Client: The target is an AsnC/Lrp ligand binding domain-containing transcription regulator from Acetobacteraceae.

Target sequence: MDPGKLGYGVTAFVRIWLTGEDERQSEHFVNEIGKLSHVIEAHVLAGDCDFLLRVVAEDLSGLRRFQSECLARIKGVRSMKTDIPLLRVKKVGLP

Starting minibinder: MSERERRARRAGRNLRAVAAVALRKNRDPEQRRFARRLLAVLRGESGLTSAEKRRFYREQAGKRIVIGNFPLSRSAFEALAEALD

Backbone model:
């Protein structure tokens, strides 16, 4: 479903770093993002950050509020970096 | 410790966390059984050798797996398998 058709005009990818190597902090984070309807995908990464989230919001102001009021307040979140896609240059396709 | 090993430890820790949350919240018996097995492997409680763990992770990477509300990333399992090589 296209997020824009559900009233969401912005999609973003948010990289999350947690403060420690404590599995309980990771469990808490997973539990908390499961409650947030604006988070439509969440991935454990093998890279240098802990989680990659796909987040939707009505507009950029809504995205900013969601990050500061919801994501950043989750206990254990050390930092976030947000990427907003400008253009999708390839979509999964079948030959 | 190599960068690949550090990434694998982080991924393992976070996968264990996902499995633990899924065990507490998922009502599907098949998904609960899988989460229990995954958690046992990730915690070293499965009795598997390193080669058996590597095979287990590669088998999961070839599958589309969902635990609770969270689809598991294929790339995380591939990274775990490579870290054991």
């Amino acid at each position: 479903m296209d997020p824009g058709k559900l009233g969401y005009g912005v999609t973003a990818f948010v990289r999350i770093w947690l403060t420690g190597e404590d599995e309980r902090q990771s469990e808490h984070f997973v539990n908390e993002i499961g409650k947030l309807s604006h988070v439509i995908e969440a991935h454990v990464l093998a890279g240098d950050c802990d989680f990659l989230l796909r987040v939707v919001a009505e507009d950029l102001s809504g995205l900013r509020r969601f990050q500061s009021e919801c994501l950043a307040r989750i206990k254990g979140v050390r930092s976030m970096k947000t990427d907003i896609p400008l253009l999708r240059v390839k979509k999964v396709g079948l030959p | 410790m190599s960068e690949r090993e550090r990434r694998a430890r982080r991924a393992g820790r976070n996968l264990r966390a996902v499995a633990a949350v899924a065990l507490r919240k998922n009502r599907d018996p098949e998904q609960r059984r899988f989460a229990r097995r995954l958690l046992a492997v990730l915690r070293g409680e499965s009795g598997l050798t390193s080669a058996e763990k590597r095979r287990f992770y590669r088998e999961q990477a070839g599958k589309r797996i969902v635990i609770g509300n969270f689809p598991l990333s294929r790339s995380a399992f591939e990274a775990l398998a490579e870290a054991l090589d």

Consultant: Every structure and binding outcome here comes from computation rather than measurement.

Client: Binder Ser75, in helix 4, grazes target Ala46. Assess whether S75F damages predicted binding.

Consultant: It doesn't; predicted binding is stable. Phenylalanine also only brushes Ala46, so its ring seems to find nothing to cover.

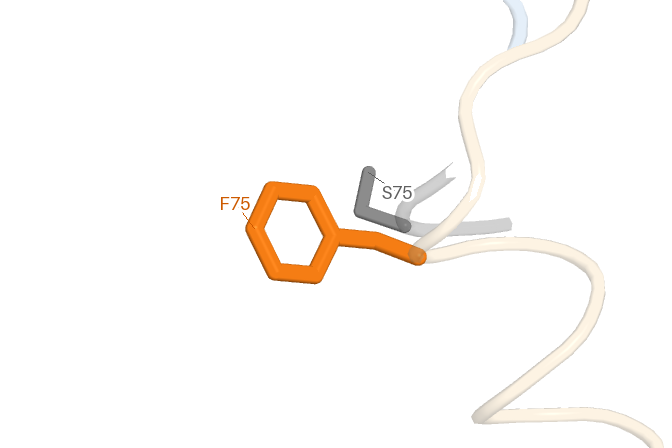
S75F, with no target residue near enough to draw; close-ups show old side chains in gray, new ones in orange and target residues in blue. The close-ups each come from a single predicted structure, whose polar contacts are dashed; a bond that most other predictions lack is treated as absent in the text.

Client: In helix 1, Arg7 rests on target Ala46 and Gly47, while Arg10 hydrogen-bonds to the Gly47 and Asp48 backbone and pairs with Asp50. Do R7F and R10S together weaken predicted binding?

Consultant: Yes, it is weaker. Phe7 lies against target Gly47 and Asp48, but Ser10 hardly reaches Asp50. Losing positive charge beside an acidic loop may hurt, though neither mutation is isolated.

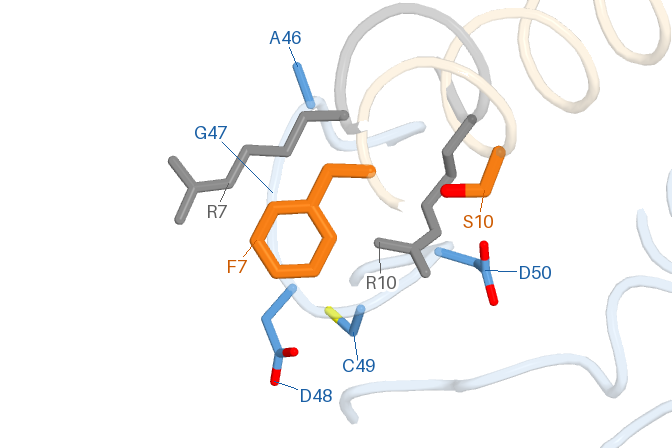
R7F and R10S beside target Ala46 through Asp50.

Client: Lys25, in helix 1, hydrogen-bonds to target Asn31. True or false: relative to the reference, our best design so far, K25M would favor binding.

Consultant: False; predicted binding is about the same. Methionine gives up the hydrogen bond, which suggests that bond contributes little.

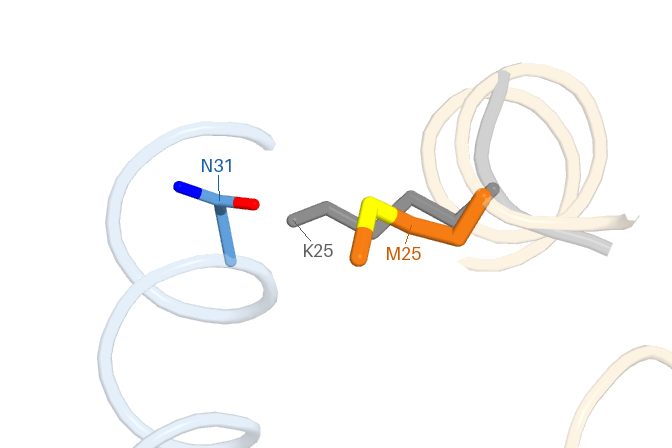
K25M beside target Asn31.

Client: Arg13, in helix 1, touches target Glu21 and Glu23 and forms a salt bridge with Asp50. Assess whether R13K damages binding.

Consultant: It doesn't; modelled binding holds steady. Lysine keeps those contacts and adds a hydrogen bond to the target's Gly20 backbone. Either long, positive side chain appears to suit this acidic patch.

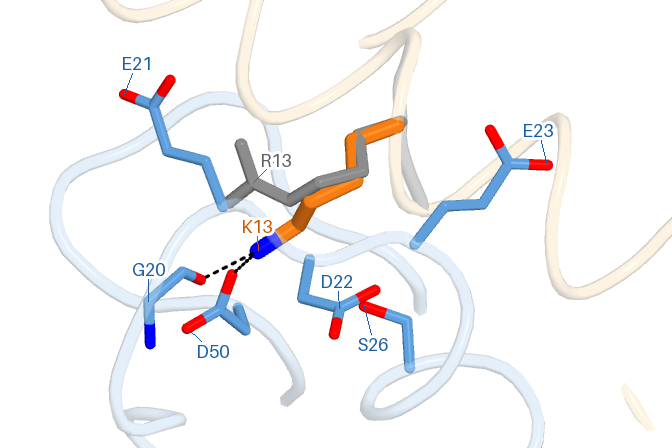
R13K near target Gly20, Glu21, Glu23 and Asp50.

Client: Does K25R, replacing the lysine bonded to target Asn31, make a weaker binder?

Consultant: No, predicted binding is essentially unchanged. Arginine only skims Asn31, so again the hydrogen bond looks dispensable.

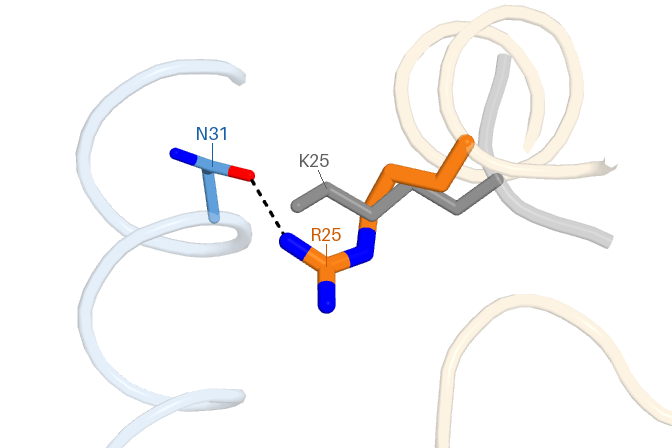
K25R beside target Asn31.

Client: Arg10 holds the target's Gly47 and Asp48 backbone and the Asp50 side chain. True or false: R10Q would favor binding.

Consultant: True, and the predicted gain is large. Glutamine hydrogen-bonds to the target's Gly47 and Cys49 backbone and to Asp50, so a neutral amide can evidently serve this loop. Farther off, binder Asn69 gains a backbone bond with target Ala42, Phe70 meets target Phe51, and Pro71 meets target His43, which may contribute. This variant becomes the reference.

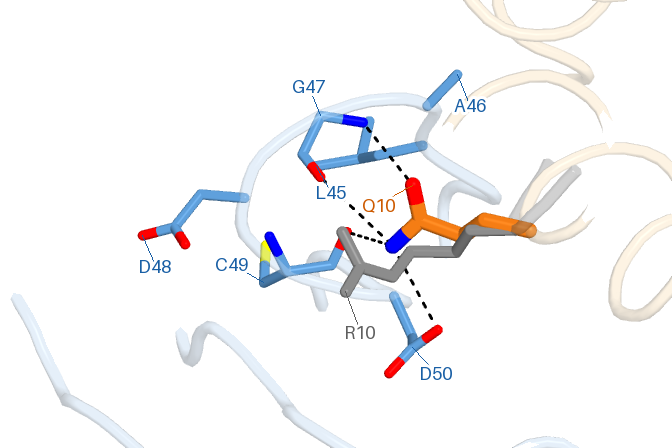
R10Q beside target Gly47, Asp48, Cys49 and Asp50.

Client: Gln10 now bonds to that loop, and Phe70, in strand 2, nestles against target Val30, Ile33, Ala42 and Phe51. Assess whether Q10L with F70Y damages binding.

Consultant: It does; predicted binding suffers badly. Leu10 cannot hydrogen-bond through its side chain and scarcely meets Asp50. Tyr70 bonds to the target's Val30 backbone but loses Phe51. Either the missing polar bonds or a hydroxyl in a greasy patch could be responsible.

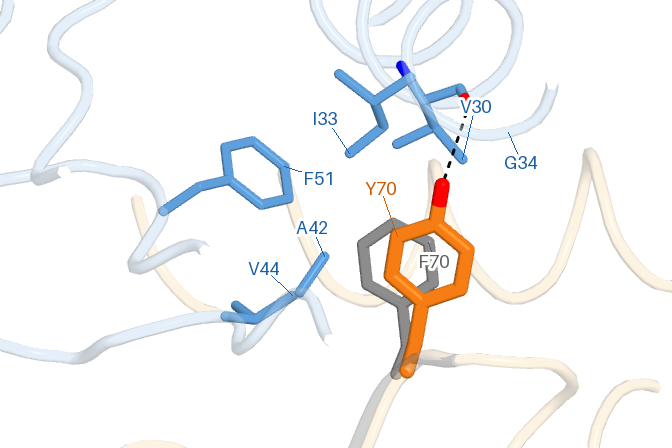
F70Y among target Val30, Ile33, Ala42 and Phe51.

Client: Arg13 lies by target Glu21 and Glu23 and pairs with Asp50. Does R13H make a weaker binder?

Consultant: Yes, much weaker in the prediction. Histidine retains only the Glu23 contact. Being shorter and mostly uncharged, it probably cannot supply the salt bridge that both arginine and lysine make.

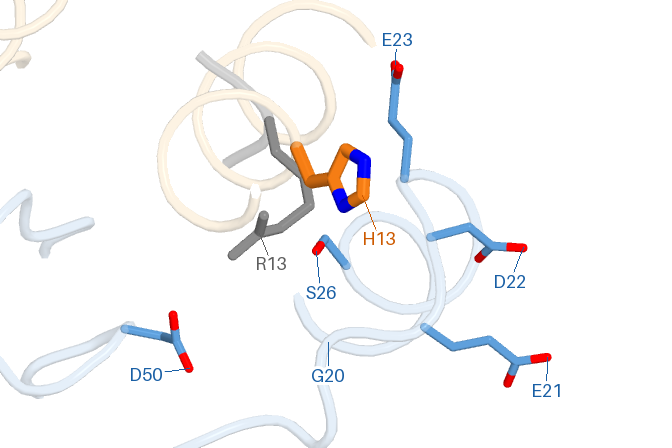
R13H near target Glu21, Glu23 and Asp50.

Client: Gln10 bonds to target Gly47, Cys49 and Asp50, and loop residue Asn69 makes a backbone bond with target Ala42. True or false: Q10R with N69L would favor binding.

Consultant: True; predicted binding improves, and this is the new reference. Arg10 regains the Gly47 and Asp48 backbone. Leu69 keeps the Ala42 bond and settles against target Ile33, Val39, Ile40 and Glu41. With arginine restored, N69L is the only difference from the start, so it accounts for the gain over that design, perhaps by filling out this surface.

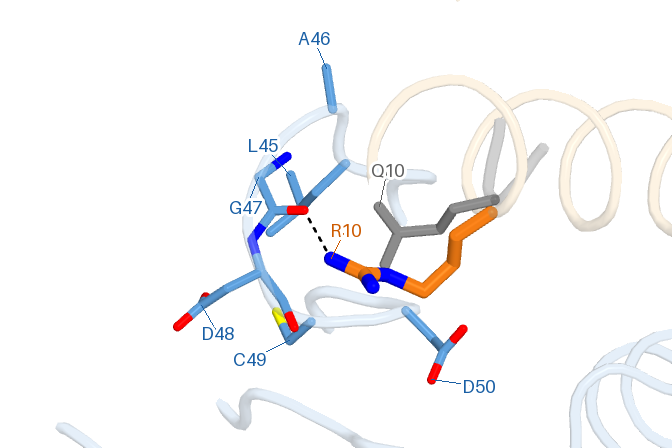
Q10R beside target Gly47, Asp48 and Asp50.

Client: Leu69 now covers that surface around target Ile33 and Val39. Assess whether L69K damages binding.

Consultant: It doesn't; computed binding is stable. Lysine keeps the Ala42 bond, touches target Gly34 and Val39, and hydrogen-bonds to the backbone of Ile33, Leu36 and Val39. Polar bonds apparently can stand in for hydrophobic contact here. The reference keeps leucine.

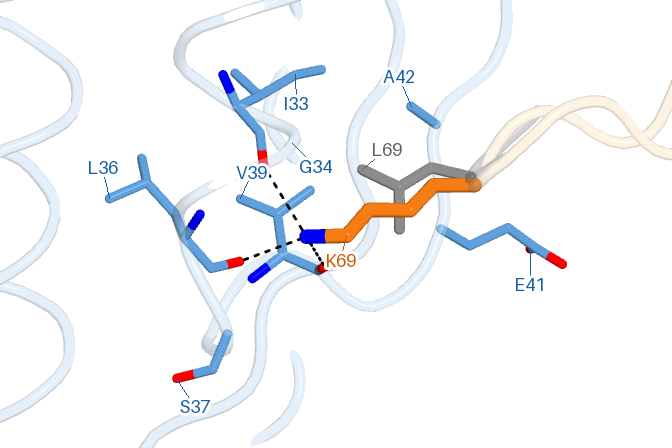
L69K near target Ile33, Gly34, Leu36, Val39 and Ala42.

Client: Ala20, in helix 1, sits against target Glu27. Does A20R make a weaker binder?

Consultant: Yes, predicted binding is weaker. Arginine keeps the contact and adds a salt bridge with Glu27, so the contacts don't explain the decline.

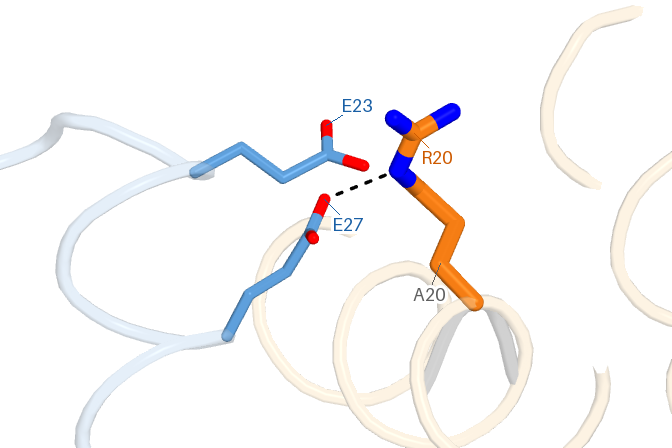
A20R near target Glu23 and Glu27.

Client: Phe70 touches target Val30, Ile33, Ala42, His43, Val44 and Phe51. True or false: F70L would favor binding.

Consultant: False; it strongly disfavors predicted binding. Leucine reaches only Val30 and Ala42, and neighboring Leu69 loses its backbone bond to Ala42 and its contacts with Ile33 and Ile40. The phenyl ring likely both fills the patch and holds this binder segment in place.

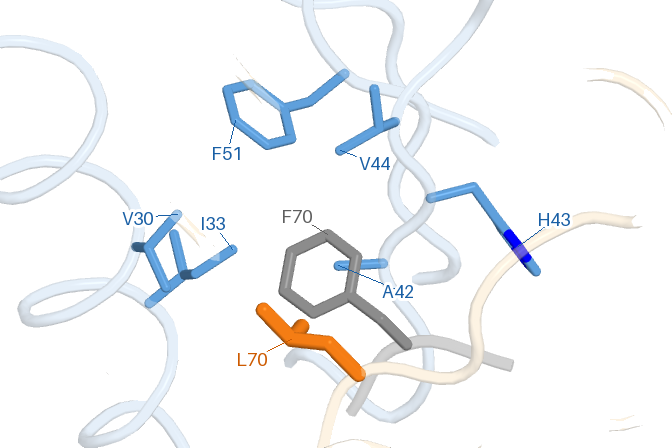
F70L among target Val30, Ile33, Ala42, Val44 and Phe51.

Client: Asn14, in helix 1, hydrogen-bonds to target Ser26 and Asp50 and leans on Val44 and Phe51. Assess whether N14K damages binding.

Consultant: It does; modelled binding suffers. Lysine gains a salt bridge with Asp50 and bonds to the target's Leu45 and Asp50 backbone, but loses Ser26. Binder Arg10 also lets go of the Gly47 and Asp48 backbone, so the longer side chain may disturb its neighbor's hold.

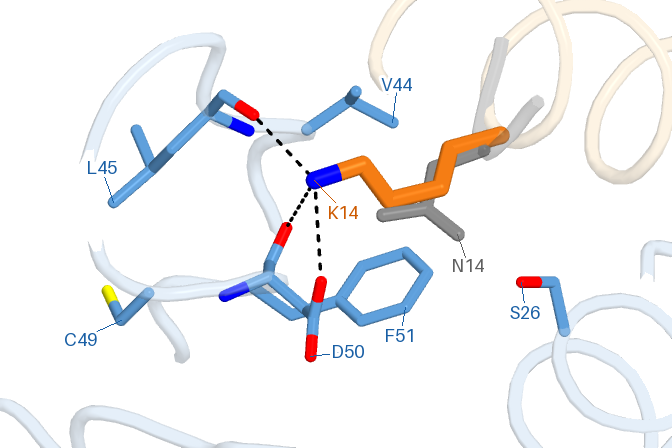
N14K near target Ser26, Val44, Leu45, Asp50 and Phe51.

Client: Arg13 pairs with target Asp50, and Asn14 bonds to Ser26 and Asp50. Do R13E and N14T together make a weaker binder?

Consultant: Yes, far weaker by prediction. Glu13 only grazes target Glu23, and Thr14 keeps Val44 and Phe51 but loses its hydrogen bonds. Binder Arg10 also slips from Asp50. Charge repulsion and lost bonds are both plausible causes, and this variant cannot separate them.

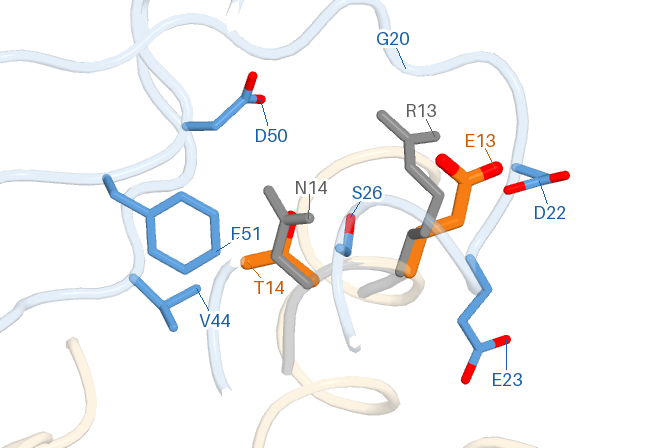
R13E and N14T near target Glu23, Ser26, Val44, Asp50 and Phe51.

Client: Pro71, in strand 2, rests on target Glu41 and His43. True or false: P71V would favor binding.

Consultant: True; predicted binding improves, and the mutation joins the reference. Val71 keeps His43 and forms backbone hydrogen bonds with target Ala42 and Val44, while binder Arg64 gains a salt bridge with Glu41. Valine suits strands and has the backbone NH that proline lacks, which probably lets the binder pair better with the target's strand.

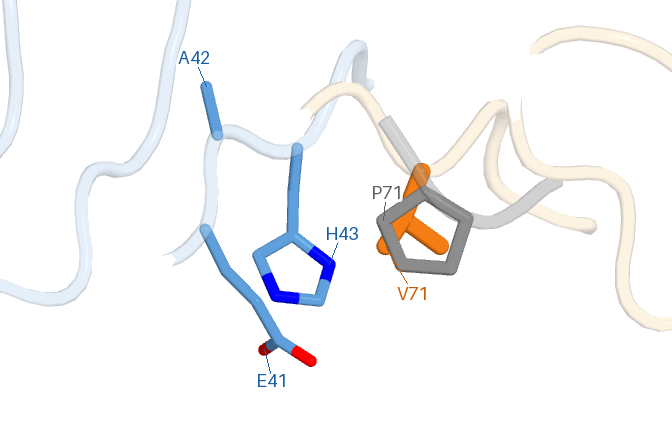
P71V beside target Glu41, Ala42 and His43.

Client: In this reference, Ser75 hydrogen-bonds to the target's Ala46 backbone. Assess whether S75F damages binding here.

Consultant: It doesn't; predicted binding stays about level. Phenylalanine just brushes Ala46, and binder Leu72 and Ser73 lose some contact with target Val44. These interactions seem to matter little.

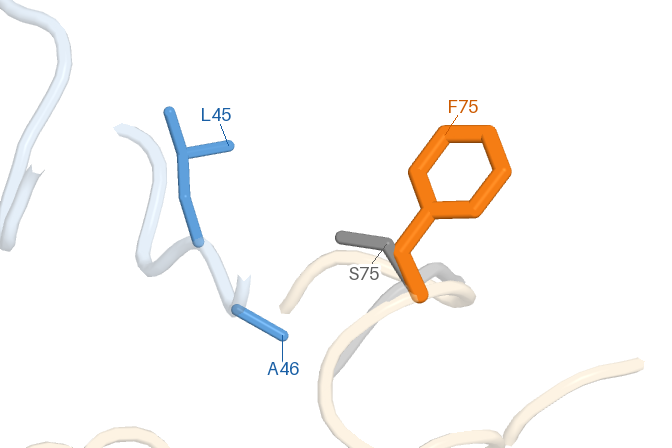
S75F near target Leu45 and Ala46.

Client: Lys25 is bonded to target Asn31 here too. Does K25Y make a weaker binder?

Consultant: No, computed binding barely changes. Like methionine and arginine, tyrosine hardly meets Asn31, which suggests a tolerant position at the rim.

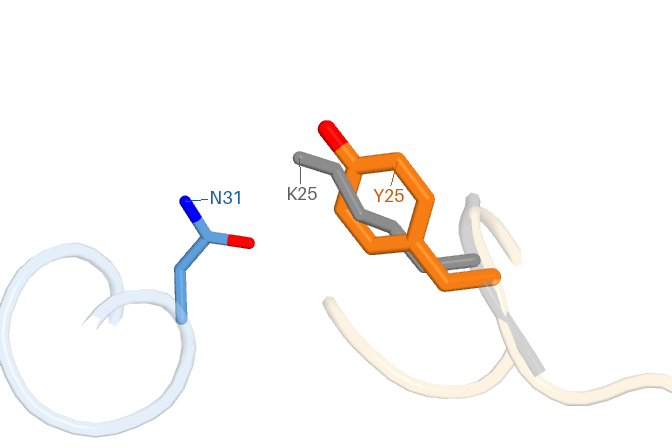
K25Y beside target Asn31.

Client: Which design is best overall?

Consultant: The one carrying N69L and P71V, which is predicted to bind far better than the start.

Final sequence: MSERERRARRAGRNLRAVAAVALRKNRDPEQRRFARRLLAVLRGESGLTSAEKRRFYREQAGKRIVIGLFVLSRSAFEALAEALD

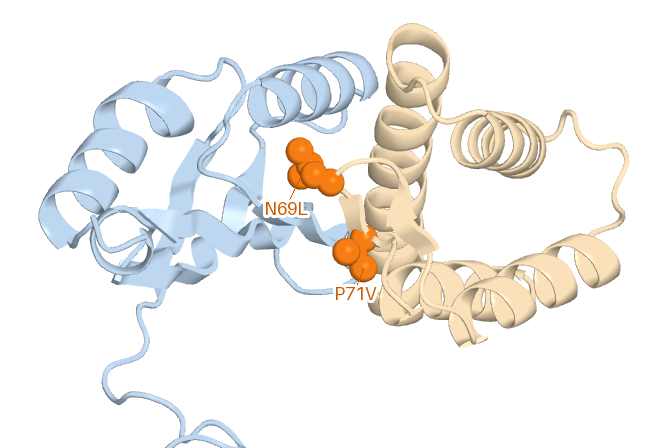
The final complex, with the target pale blue, the binder pale orange and side chains that differ from the start as orange spheres.

Client: What does this target want from a binder?

Consultant: The predictions favor a polar hold on the acidic region around target Asp50. On binder helix 1, that means glutamine or arginine at position 10 to bond with the loop backbone, arginine or lysine at 13 for the salt bridge, and asparagine at 14 to link target Ser26 and Asp50.

They also favor a strand laid along target Ala42 to Val44, with leucine or lysine at binder position 69, phenylalanine at 70 against target Val30, Ile33 and Phe51, and valine at 71 for backbone pairing. Binder positions 25 and 75 tolerate the changes tried.

They disfavor histidine at 13, leucine at 70 and proline at 71. Lysine at 14 and arginine at 20 also fare worse despite new salt bridges, so added charge is no sure gain on this acidic surface. Serine or leucine at 10, phenylalanine at 7, glutamate at 13, threonine at 14 and tyrosine at 70 merit caution, though each appears only in a paired mutation.